Editing a minibinder against a DUF192 domain-containing protein

The target was a DUF192 domain-containing protein from Rhodobacterales: MNILGRKIRRRWFAASALIAAGVIWAASSAFSNEIVRIKTENGIRTITVEVADEFEEQRIGLMHRTALPDQSGMIFTYPTPVSTAFWMKNTLIPLDMIWISETGRIVGITANARPLSLTPRPSPSPVIAVLEISGGASEELGIQVGDLVVEIPGVELPTN

The starting minibinder was: MSEEVDRYYRRFKRLFDELIEVLMEEEVDEEEMKEVLKELVETGKKLKELDPEITLEYRPYDGGFFVQLTVPSKGLTFILFYQ

All structures and effects here were computed rather than measured, with each outcome drawn from a comparison of predicted interfaces.

The binder's third strand lay along a target loop, with T77 and I79 making backbone hydrogen bonds to the stretch containing target P81, S83 and T84. Further along, binder F81 met target R59, and binder Y82 and Q83 met target W87. On the first helix, F16 rested on target S83, while I20, L23 and M24 covered target A85, T119, P120 and P122. Binder R59 and F66 leaned against target F55. Each trial began from the best design so far, called the parent sequence.

Trial 1. With the parent sequence as the baseline, I79H lowered predicted affinity. Histidine preserved the strand's backbone bonds and added a hydrogen bond to target T84, but lost contact with target Y78. Nonpolar packing was probably worth more here than the extra bond.

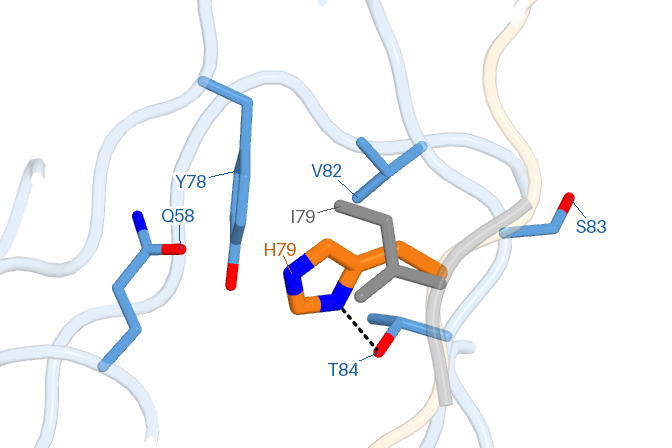
I79H is shown with the old side chain in gray, the new one in orange, and target residues including Y78, V82 and T84 in blue. Throughout, dashed lines are the polar contacts of just the one model drawn; a bond that most other predictions lack is treated as absent in the text.

Trial 2. The Q83D variant was predicted to bind tighter than the parent sequence. The binder's last residue gave up its packing against target W87, kept its backbone hydrogen bond to target K89, and formed a salt bridge with that lysine. The charge pairing may have been an advantage over glutamine. Q83D was carried forward.

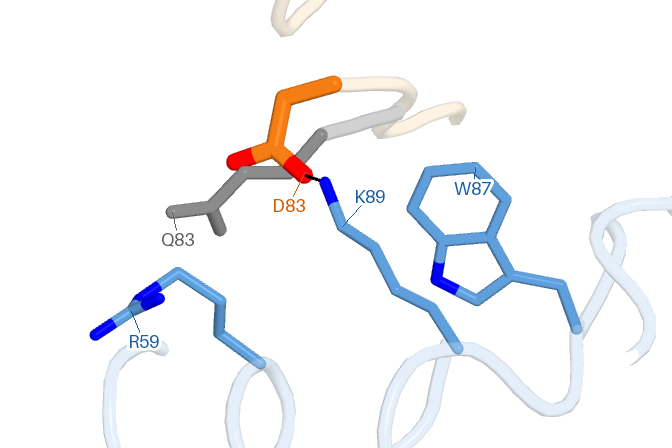
Q83D is shown with target R59, W87 and K89.

Trial 3. When L76R+Y82N went into the binder, predicted affinity fell. On the third strand, R76 still reached target P126 but lost target P81 and V82, while N82 stayed against target W87. New contacts from binder F16 to target T84 and binder D83 to target R59 did not compensate. Both edits made the strand more polar, and either could have been responsible.

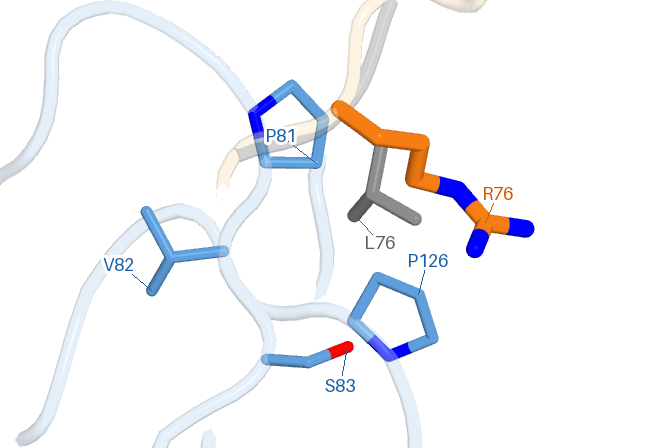
L76R is shown with target P81, V82, S83 and P126.

Trial 4. The outcome of F16N for predicted engagement of the target was a large loss. The ring on the first helix had rested against target S83, which asparagine only grazed. A small polar side chain apparently could not fill the same space.

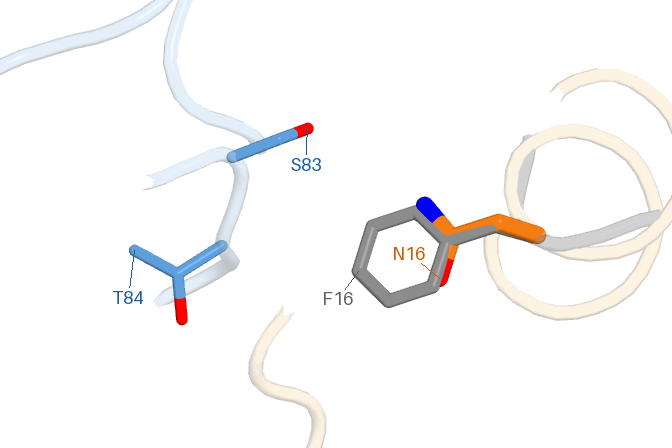
F16N is shown with target S83 and T84.

Trial 5. Relative to the parent sequence, M24K+G75K raised predicted affinity. On the helix, K24 stayed against target P120 and P122 but lost T119. On the third strand, K75 formed a salt bridge with target E102, where glycine had only brushed target T80 and P81. Binder L76 and T77 lost their packing against target P81 and V82, respectively. The salt bridge may have helped, but neither edit was tested alone. Both were kept.

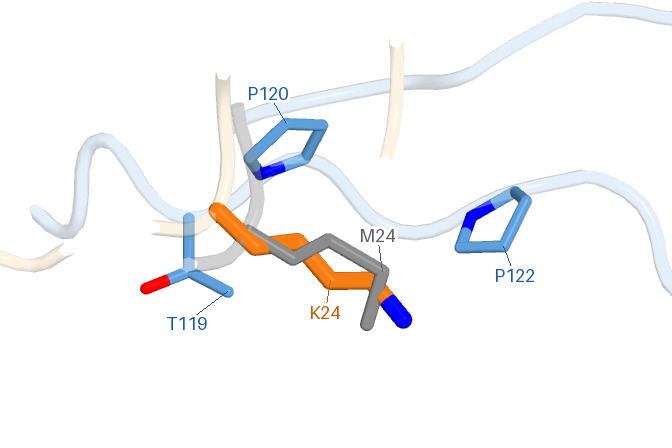
M24K is shown with target T119, P120 and P122.

Trial 6. The I20L variant was predicted to bind more weakly than the parent sequence. Isoleucine had fitted against target A85 and P122, whereas leucine only skimmed those residues and P120. The two are the same size, so the branching of this helix side chain seemed to matter.

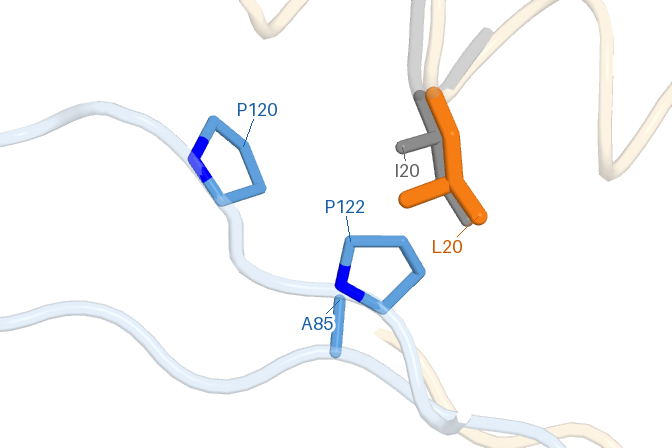
I20L is shown with target A85, P120 and P122.

Trial 7. With F66L+K75R in the binder, predicted affinity roughly held. L66 on the second strand still met target F55, and R75 preserved the salt bridge to target E102. Each replacement seemed able to do its predecessor's job, and the parent sequence stayed as it was.

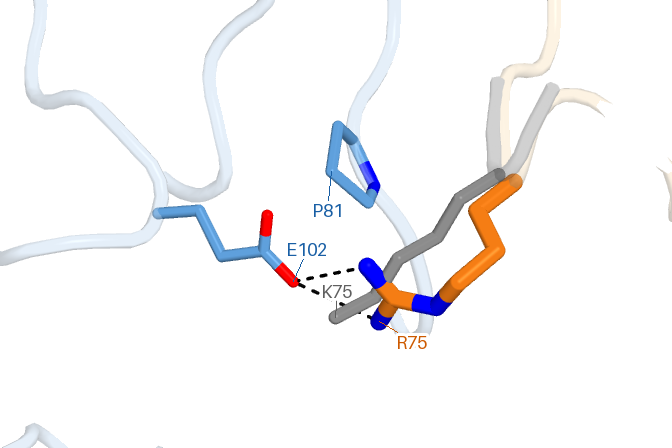
K75R is shown with target P81 and E102.

Trial 8. The result of F16L was a large loss in predicted binding. Leucine lost target S83 and found no stable contact in its place, and binder I20 and K24 both came off target P122. Hydrophobicity alone seemed insufficient, and the ring may have helped seat the whole helix.

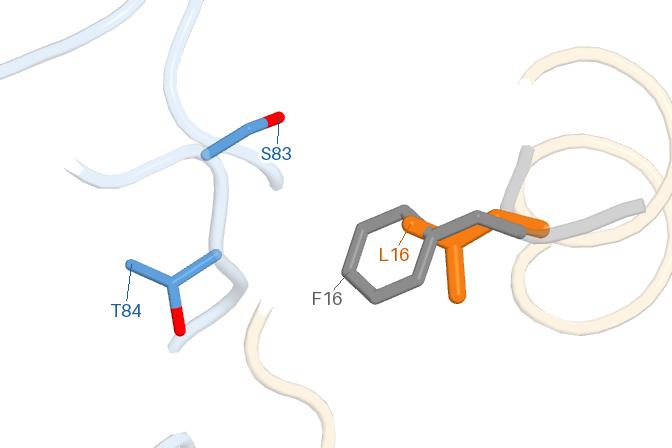
F16L is shown with target S83 and T84.

Trial 9. Against the parent sequence, F16T sharply lowered predicted affinity. Threonine had no lasting contact with the target, and binder K24 again lost target P122. Every smaller replacement had fared badly whatever its polarity, which suggested a need for phenylalanine's bulk or flat shape.

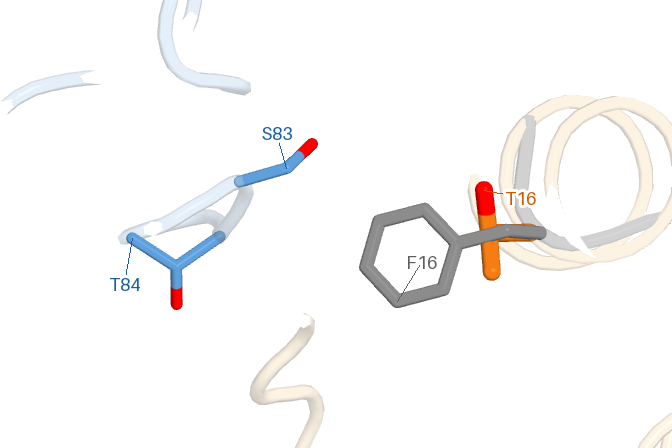
F16T is shown with target S83 and T84.

Trial 10. The Y82I variant and the parent sequence were predicted to bind about equally. Isoleucine took over tyrosine's contact with target W87, and binder K24 picked up target T119. This strand position apparently needed neither a ring nor a hydroxyl. The edit was not retained.

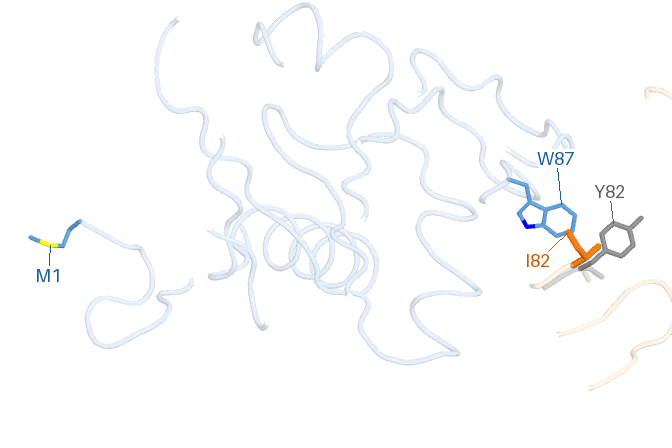
Y82I is shown with target M1 and W87.

Trial 11. When L76F was introduced, predicted affinity fell steeply. Phenylalanine kept leucine's contacts with target V82 and P126 and added P81 and S83, so the contacts did not explain the loss. One possibility was that the ring fitted awkwardly beside the paired backbones.

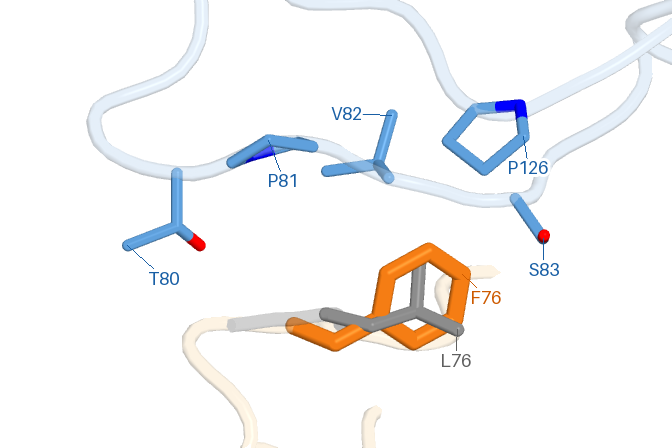
L76F is shown with target T80, P81, V82, S83 and P126.

Trial 12. The outcome of L23I+F78W for modelled engagement was a large loss. I23 on the helix still met target P120, and W78 on the strand still met target S83, but the binder shifted and its I20 and K24 lost target P122. Either the bulkier ring or the altered branching on the helix could have caused the move.

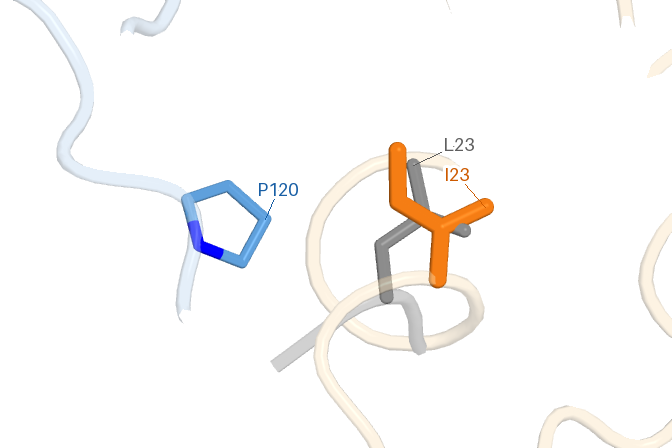
L23I is shown with target P120.

Trial 13. Compared with the parent sequence, Y58F left predicted affinity near baseline. Neither residue at this first-strand position made a stable target contact, so removing the hydroxyl probably mattered little to the interface. Tyrosine stayed.

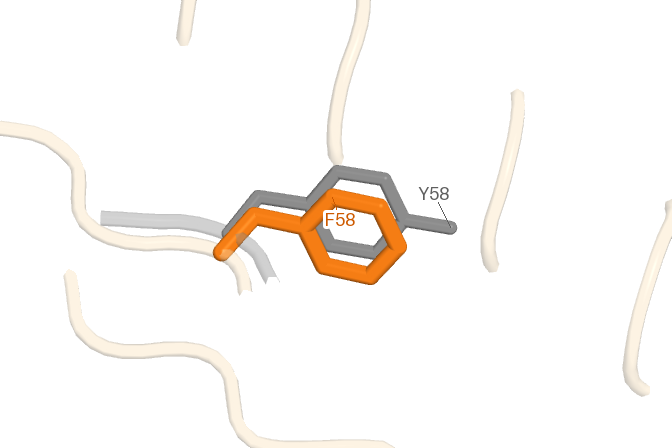
Y58F is shown with no target residue near enough to draw.

Trial 14. The L80K variant was predicted to bind far more weakly than the parent sequence. Both side chains only grazed target A85, but binder I20 lost target P122 after the edit. A charge in this part of the third strand may have disturbed the nonpolar packing that positioned the helix.

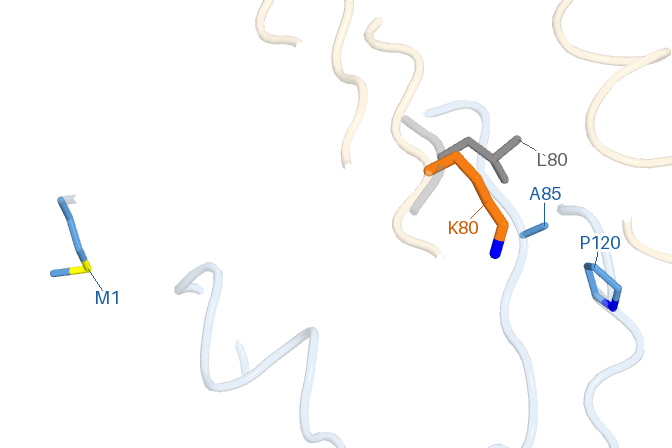
L80K is shown with target M1, A85 and P120.

Trial 15. When F81S went into the binder, predicted affinity held about level. Serine gave up the ring's contact with target R59 and made no stable substitute, so that contact looked dispensable. The parent sequence kept F81.

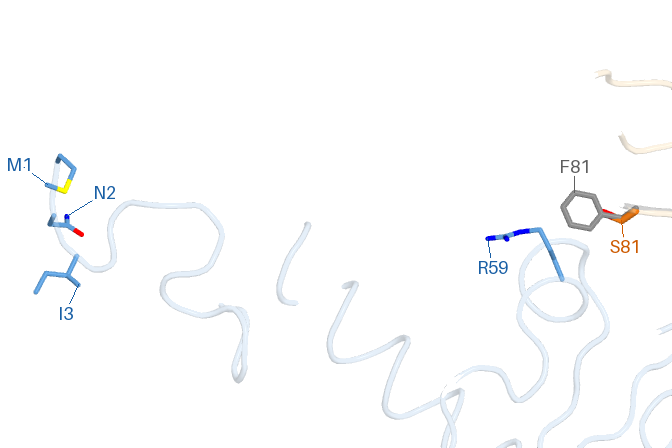
F81S is shown with target M1, N2, I3 and R59.

Trial 16. The effect of Y82D on predicted engagement was a loss. Aspartate still lay against target W87, as tyrosine had. Since isoleucine had been tolerated, the likely problem was a small charged group against the tryptophan's largely nonpolar surface.

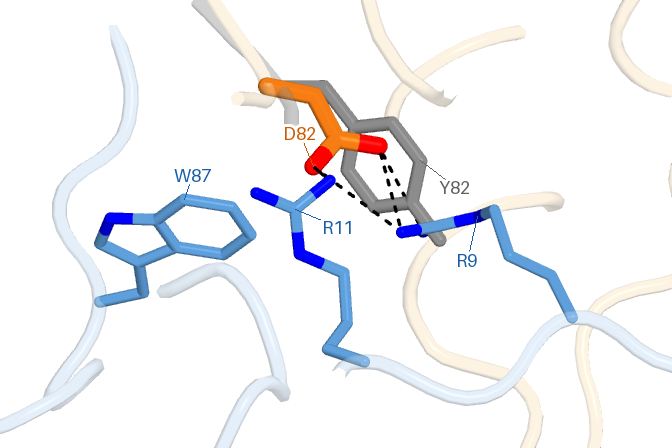
Y82D is shown with target R9, R11 and W87, with the old binder laid onto the new pose.

Trial 17. With the parent sequence as the baseline, D83F raised predicted affinity. The terminal residue lost its salt bridge and backbone hydrogen bond to target K89, and only brushed target R59, W87 and K89. Elsewhere, binder T77 and L80 settled against target V82 and A85, respectively. The local contacts did not explain the gain, though the strand may have seated better. D83F was carried forward.

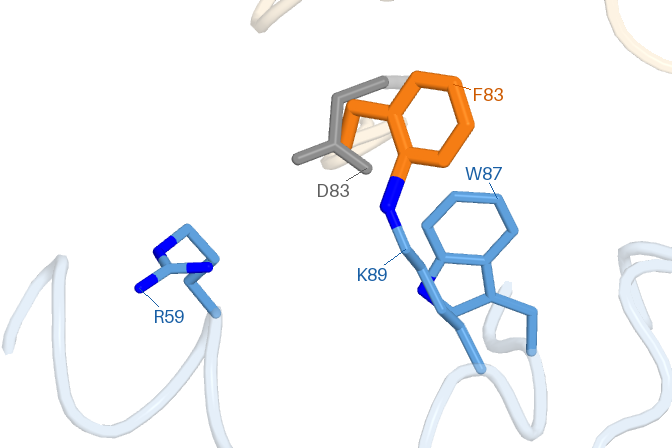
D83F is shown with target R59, W87 and K89.

Trial 18. The T77S variant was predicted to bind about as well as the parent sequence. Serine kept the backbone bonds to target P81 and S83, but lost the hydrogen bond to target T80 and the packing against target V82. Binder K75 regained its salt bridge to target E102, which had lapsed in the parent sequence. The backbone pairing seemed to be what counted at this position, and T77 was left in place.

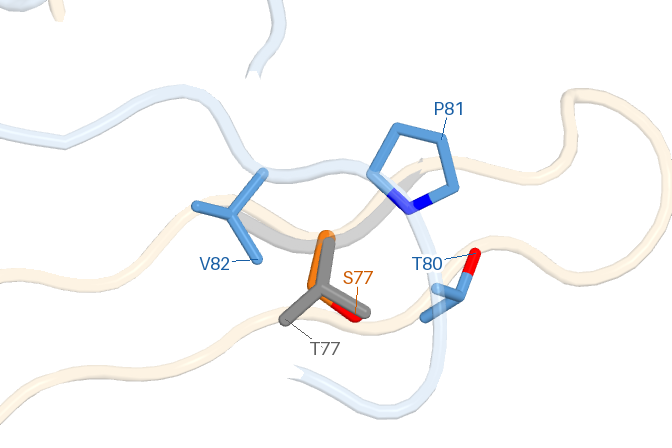
T77S is shown with target T80, P81 and V82.

The best design came from trial 17 and carried M24K+G75K+Q83F. Its interface was modelled with confidence, and it was predicted to bind far better than the start: MSEEVDRYYRRFKRLFDELIEVLKEEEVDEEEMKEVLKELVETGKKLKELDPEITLEYRPYDGGFFVQLTVPSKKLTFILFYF

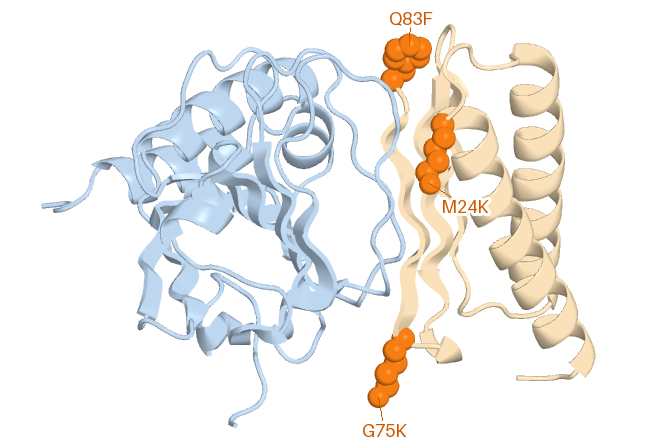
The final complex is shown with the target in pale blue, the binder in pale orange, and the side chains that differ from the start as orange spheres.

Overall, the predictions favored a binder strand that paired with the target's P81 to T84 backbone through positions 77 and 79, beside a helix reaching target A85, P120 and P122. On the binder, they most clearly favored phenylalanine at 16, along with isoleucine at 20 and 79 and leucine at 76 and 80. Position 82 accepted tyrosine or isoleucine against target W87. Lysines at 24 and 75 were favored as a pair, and position 83 did best with phenylalanine, followed by aspartate. Positions 58, 66, 77 and 81 tolerated the replacements tried.

The predictions argued against shrinking binder F16, putting a ring at 76, placing lysine at 80 or aspartate at 82, and using leucine at 20 or histidine at 79. L76R+Y82N and L23I+F78W were disfavored as pairs. Several of the largest predicted losses came with the helix losing target P122, which made that contact look worth preserving.